The target is lipoate--protein ligase from Spirochaetales, possibly a single domain of it.

Target sequence: MMLQGVGKPSGCKLIRFTAVLEGQVIKEIQIRGDFFAIPEEVFEALEASLCGTSLDALEERFAQLARELDLALQGISGSGLAELVQTAYREGQTNNDTM

Starting binder: NPSSYNRAEELRALIREAKEHPEEKFRIAARLGAMPLSAEMLRIIGISEEDAEFMLSLFREFLRVFPNEPNPFVIEDMRENVAGLEEYLRRLRQ

Backbone model:
């Protein structure tokens, strides 16, 4: 299942994402937007490490990875990203239920 | 867009462009103002005192010249960046 969204969650800059899901599990995600992420290669490693993360664990896993990798972030948070992704997922489920 | 999120080199390039092309300064100020320029981020990137003063002056001039900017996010973001630059300069001068 392909999922995408854009928004400006509370305390965040604009965030744009695309994701491939299997059920509620992330298989691939790209995260873009007006935030800073330094260094770039570490942020790419964080994106790759989100593979296998369920949507309800995304907030905590993002925050844990950013801390473990010593990634400098400004304008994006695990809570903001998780809210954006979960909102997009729920909208996709609602569309499938309405025929 | 060559970059899909903000990087240190993009910030440095925009500062250079604003210095080299003063006729474009407010267009560039708007792009710089959209970046989250906290004191900690400026420290990590290693922004010089000169460049921090340059950006602070530029944002203050933007806010003075466009007091009725209709996009409130531009004004809010730029005010946050002014505060971040002021704090960064304060830390450098300790």
């Amino acid at each position: 299942m392909m999922l995408q969204g854009v928004g400006k969650p509370s305390g965040c800059k604009l965030i744009r994402f695309t994701a491939v899901l299997e059920g509620q599990v992330i298989k691939e995600i790209q995260i873009r937007g007006d935030f800073f992420a330094i260094p770039e290669e570490v942020f790419e490693a964080l994106e790759a490490s989100l593979c296998g993360t369920s949507l309800d664990a995304l907030e905590e896993r993002f925050a844990q990875l950013a801390r473990e990798l010593d990634l400098a972030l400004q304008g994006i948070s695990g809570s903001g990203l998780a809210e954006l992704v979960q909102t997009a997922y729920r909208e996709g489920q609602t569309n499938n239920d309405t025929m | 867009n060559p970059s899909s999120y903000n990087r240190a080199e993009e910030l440095r390039a925009l500062i250079r462009e604003a210095k080299e092309h003063p006729e474009e300064k407010f267009r560039i100020a708007a792009r710089l103002g959209a970046m989250p320029l906290s004191a900690e981020m400026l420290r990590i990137i290693g922004i010089s005192e000169e460049d921090a003063e340059f950006m602070l002056s530029l944002f203050r001039e933007f806010l003075r010249v466009f007091p009725n900017e209709p996009n409130p996010f531009v004004i809010e973001d730029m005010r946050e960046n002014v505060a971040g630059l002021e704090e960064y300069l304060r830390r450098l001068r300790q």

Every structure and ranking we discuss comes from prediction, with nothing measured at the bench.

## Mutant 1: M41→I, I44→R

We begin with M41→I and I44→R in the binder's third helix, and the mutant ranks better, becoming our working design. I41 keeps methionine's contacts with target F36, I38 and A72. I44 only grazed the target, whereas R44 lies against I38 and A72, forms a salt bridge with D70 and hydrogen-bonds to its backbone. Arginine's reach and charge plausibly help, though neither mutation is tested alone.

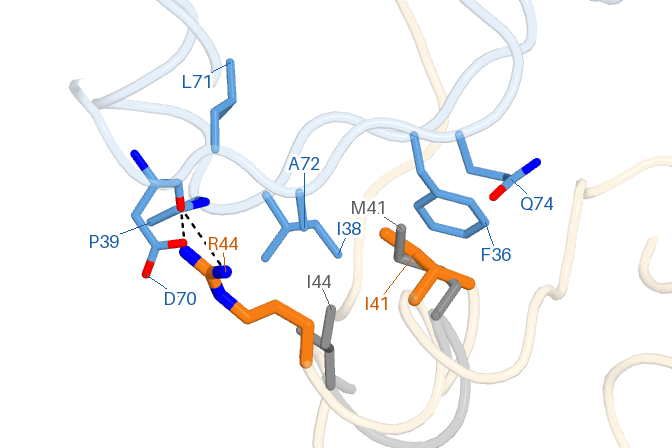
M41→I and I44→R near target F36, I38, D70 and A72, with old side chains gray, new ones orange and target residues blue. Throughout, dashed lines are the polar contacts of just the one model drawn; a bond that most other predictions lack is treated as absent in the text.

## Mutant 2: S38→Y, D77→E

Pairing S38→Y with D77→E ranks far worse. The binder's loop residue S38 hydrogen-bonds to target Q74, and D77, in helix 5, pairs with target K13. The mutant cannot be placed reliably, so we cannot tell which change does the damage.

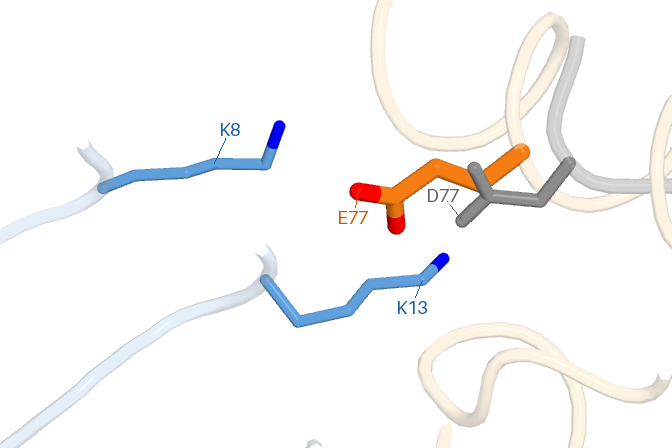
D77→E beside target K8 and K13.

## Mutant 3: S3→R

S3→R, in the binder's opening loop, leaves the ranking about the same. Neither side chain holds a steady contact with the target, and we keep serine.

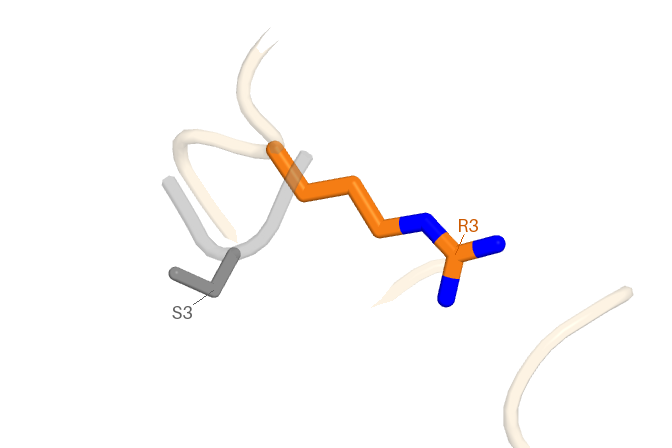
S3→R, with no target residue close enough to draw.

## Mutant 4: D77→Q

On its own, D77→Q ranks far worse, leaving no dependable complex. Neutral glutamine cannot replace aspartate's salt bridge to target K13, which suggests that this pairing anchors the binder. Charge may not suffice, since the earlier glutamate mutant also fell, albeit with a second mutation.

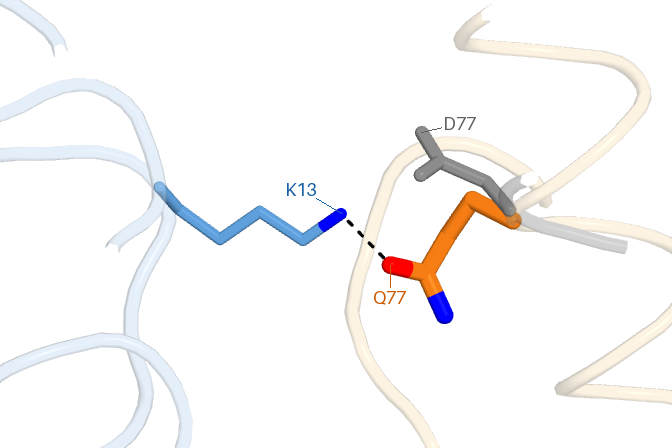
D77→Q next to target K13.

## Mutant 5: Y5→K, I45→M

With Y5→K and I45→M, the design ranks far worse. In the working design, loop residue Y5 rests on target F35, A37, E40 and F43, while I45, in helix 3, meets target F36 and I38. Either patch could be disturbed, but the mutant's placement is too uncertain to say.

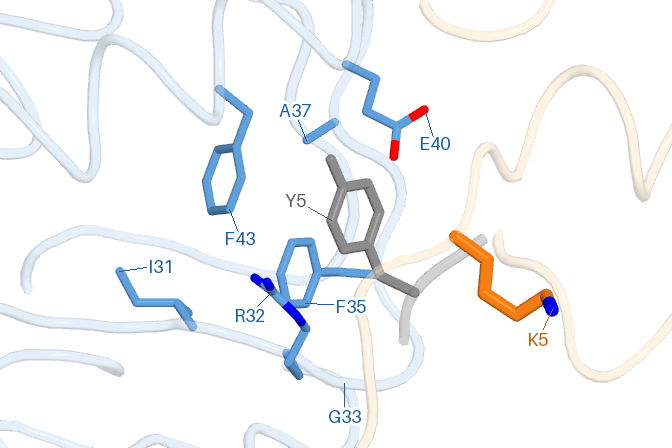
Y5→K laid onto the earlier pose, near target F35, A37, E40 and F43.

## Mutant 6: N6→F, R7→K

Next come N6→F and R7→K in the opening loop; this ranks better, and both carry forward. F6 gives up a hydrogen bond to the target's D34 backbone, retains the backbone pairing with F35, and packs against D34, F35 and F36. K7 still touches target E40, without arginine's salt bridge. Added aromatic packing may outweigh the lost polar contacts, although the two mutations' effects are not separated.

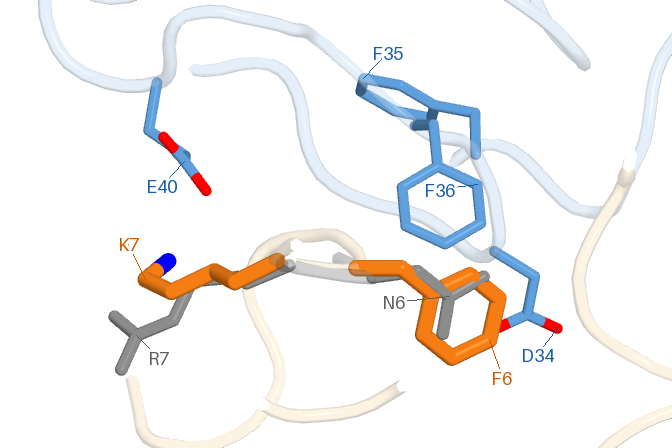
N6→F and R7→K with target D34, F35, F36 and E40.

## Mutant 7: L37→W

The single mutation L37→W ranks far worse. This loop position touches target F36 either way, but its neighbours rearrange: binder Y5 and F6 lose contacts while S4 and M35 gain some. The bulky indole probably fits only by disturbing them.

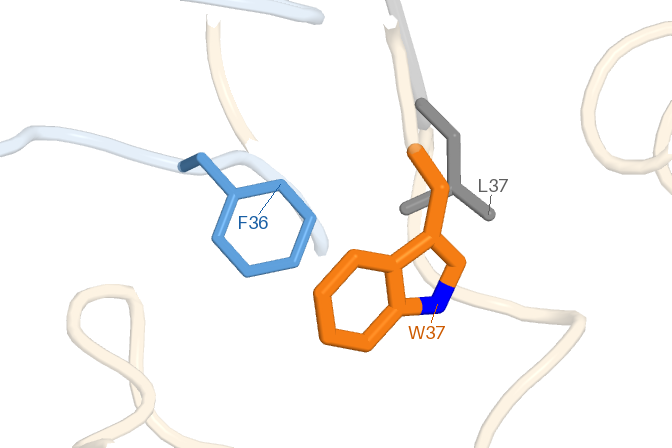
L37→W against target F36.

## Mutant 8: L11→I, P36→E

Combining L11→I and P36→E ranks far worse, with no trustworthy arrangement of the partners. Binder L11, in helix 1, contacts target F36, and the loop's P36 nestles against target K13, F36 and Q74. Trading rigid proline for a flexible acid could loosen that loop, though isoleucine's different branching may also matter.

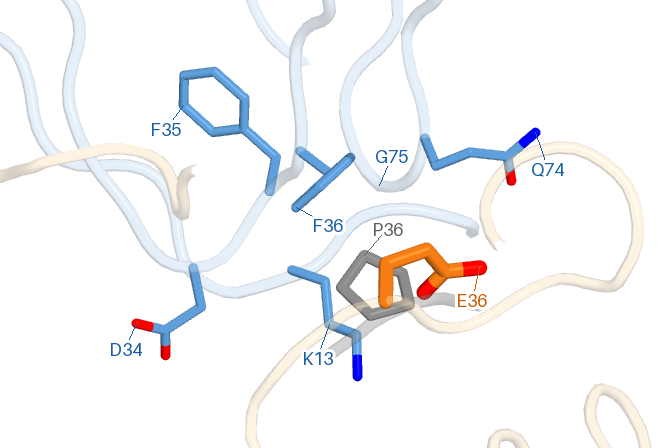
P36→E among target K13, F36 and Q74.

## Mutant 9: N1→D, M35→W

N1→D together with M35→W ranks far worse, and the prediction settles on no convincing complex. Binder N1 has no steady partner, whereas M35 reaches from its loop to target F36. Crowding by tryptophan is the likelier explanation, but it remains an inference.

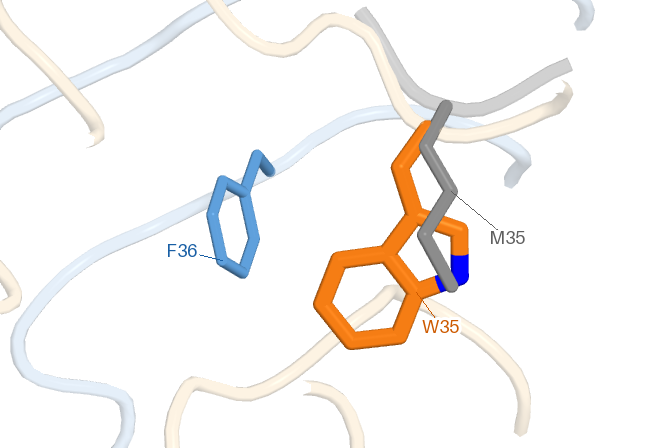
M35→W beside target F36.

## Mutant 10: L11→V, R44→K

When we make L11→V and R44→K, the mutant ranks worse. V11 still touches target F36, although binder I45 no longer does. K44 retains only target A72, losing arginine's backbone hydrogen bonds to I38 and D70, its packing on I38 and its salt bridge. Positive charge alone seems a poor substitute for arginine's broad, hydrogen-bonding tip, though the smaller valine may contribute.

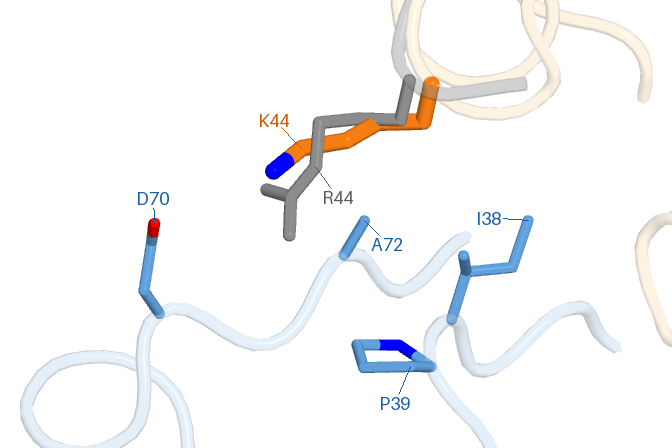
R44→K near target I38, D70 and A72.

## Mutant 11: L11→Y, I45→A

The mutant carrying L11→Y and I45→A ranks far worse and has no reliable placement. Both original residues touch target F36, and I45 also covers target I38. Tyrosine might crowd this hydrophobic patch, while alanine might leave it underfilled.

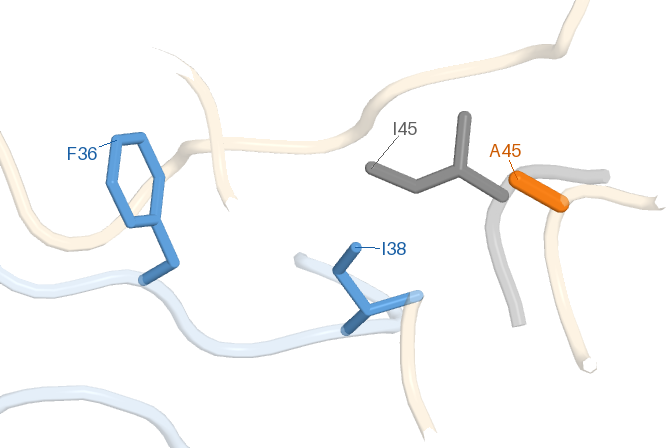
I45→A with target F36 and I38.

## Mutant 12: E50→D

After E50→D, in helix 4, the ranking is essentially unchanged. Neither acid engages the target steadily, so the working design stays as it is.

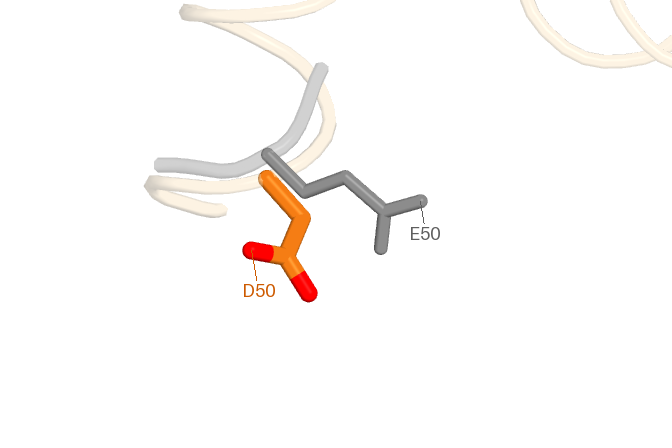
E50→D, with no target residue near enough to show.

## Mutant 13: L37→F, I45→L

L37→F plus I45→L ranks worse. Both positions still touch target F36, and L45 keeps target I38. Elsewhere, binder L11 loses target F36 and binder Y5 loses target A37, although K7 gains a salt bridge to target E40. Shape may matter as well as hydrophobicity here, but the contacts give no clear cause.

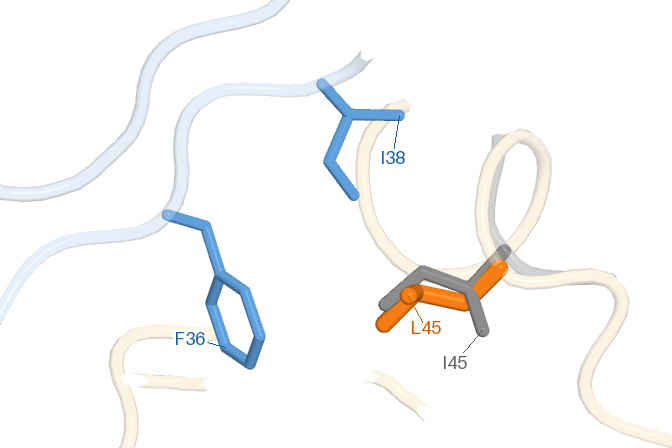
I45→L against target F36 and I38.

## Mutant 14: F6→I, K7→Y

Now F6→I accompanies K7→Y, and the design ranks far worse. The mutations remove the ring lying on target D34, F35 and F36, along with the positive charge near target E40. Either loss could matter, and the predicted complex is too uncertain to distinguish them.

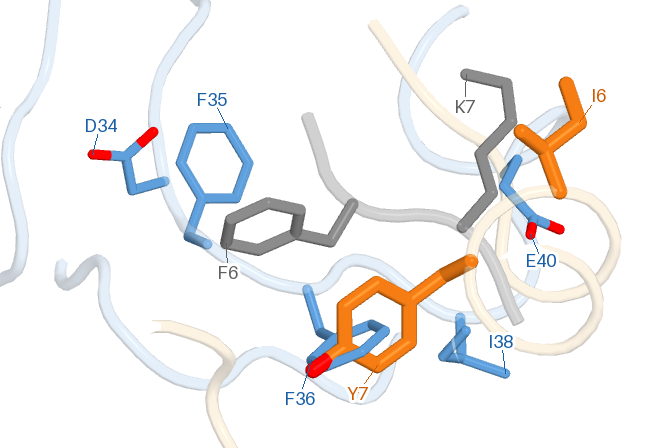
F6→I and K7→Y laid onto the earlier pose, beside target D34, F35, F36 and E40.

## Mutant 15: Y5→N

Y5→N ranks better and joins the working design. Tyrosine touched target F35, A37, E40 and F43 and hydrogen-bonded to the E40 backbone; asparagine touches just G33. Binder S4 also loses its backbone bond to target G33, and L37 leaves target F36. These contact losses do not explain the improvement.

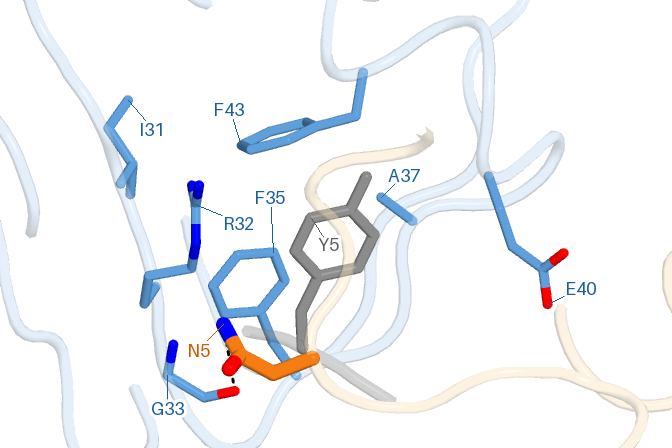
Y5→N near target G33, F35, A37, E40 and F43.

## Mutant 16: M35→I, F73→I

Together, M35→I and F73→I rank far worse. I35 still meets target F36, and I73, in helix 5, still meets target K8. However, the binder shifts, and its F6 comes away from target D34, F35 and F36. One or both isoleucines may change how the whole binder sits.

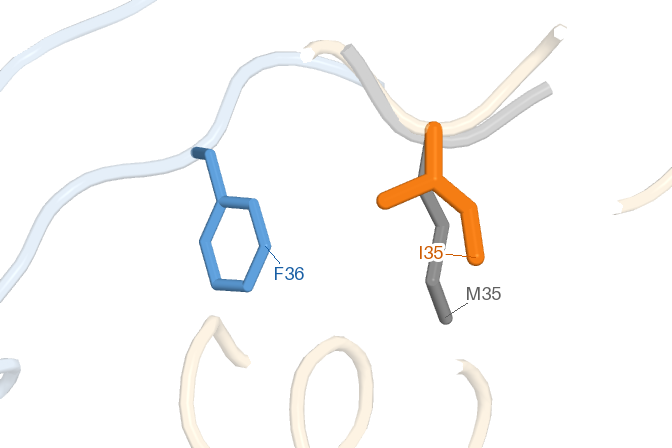
M35→I next to target F36.

## Mutant 17: S3→R, S4→R

With S3→R and S4→R, the mutant ranks better, and we keep both. Position 3 gives up its contact with target F43. Where S4 only brushed the surface, R4 lies on F43, forms a salt bridge with target E47 and restores the backbone bond to target G33. R4 is the likelier contributor, since S3→R alone made little difference, though in an earlier design.

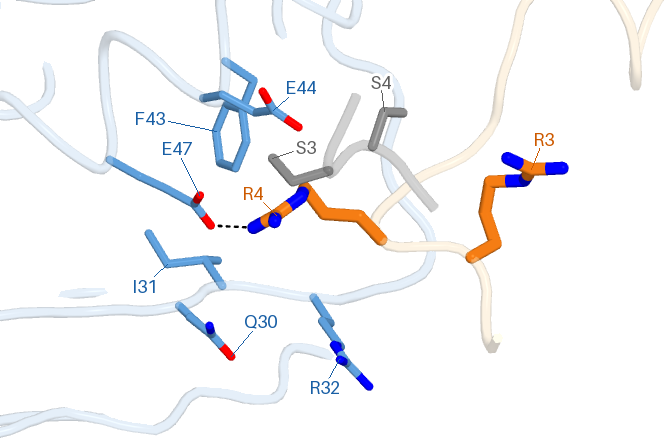
S3→R and S4→R near target R32, F43 and E47, with the old binder laid onto the new pose.

## What this target wants

Mutant 17 is the best overall, ranking far better than the start with a confidently predicted interface. It carries S3→R, S4→R, Y5→N, N6→F, R7→K, M41→I and I44→R.

Final binder: NPRRNFKAEELRALIREAKEHPEEKFRIAARLGAMPLSAEILRRIGISEEDAEFMLSLFREFLRVFPNEPNPFVIEDMRENVAGLEEYLRRLRQ

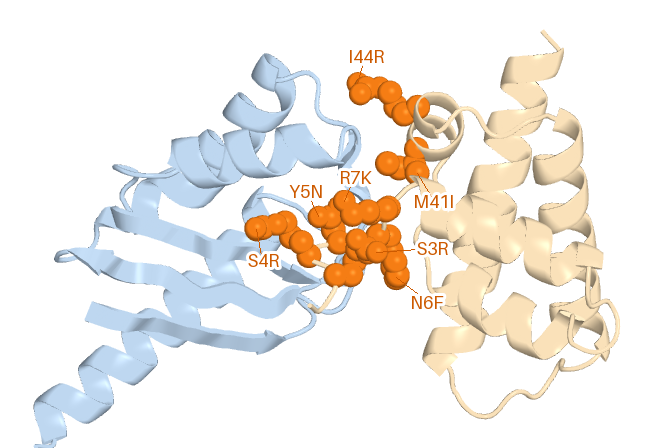
The final complex, with the target pale blue, the binder pale orange and side chains that differ from the start as orange spheres.

The predictions favor a closely fitted hydrophobic cluster around target F36 and I38: an aromatic ring at binder position 6, supported by L11, M35, P36, I41 and I45.

Around that cluster, they favor specific polar partners. Binder D77 pairs with target K13, and S38 hydrogen-bonds to target Q74. Arginines at binder positions 4 and 44 combine packing with salt bridges to target E47 and D70, respectively, while K7 sits against target E40. The backbone of binder residues 4 and 6 pairs with target G33 and F35, and between them asparagine is preferred to tyrosine despite touching less.

The clearest things to avoid, each tested alone, are neutral glutamine at binder position 77 and bulky tryptophan at 37. Paired mutations also caution against lysine at 44, losing the ring at 6, and reshaping positions 11, 35, 36 or 45, even with similar hydrophobic side chains where those were tried.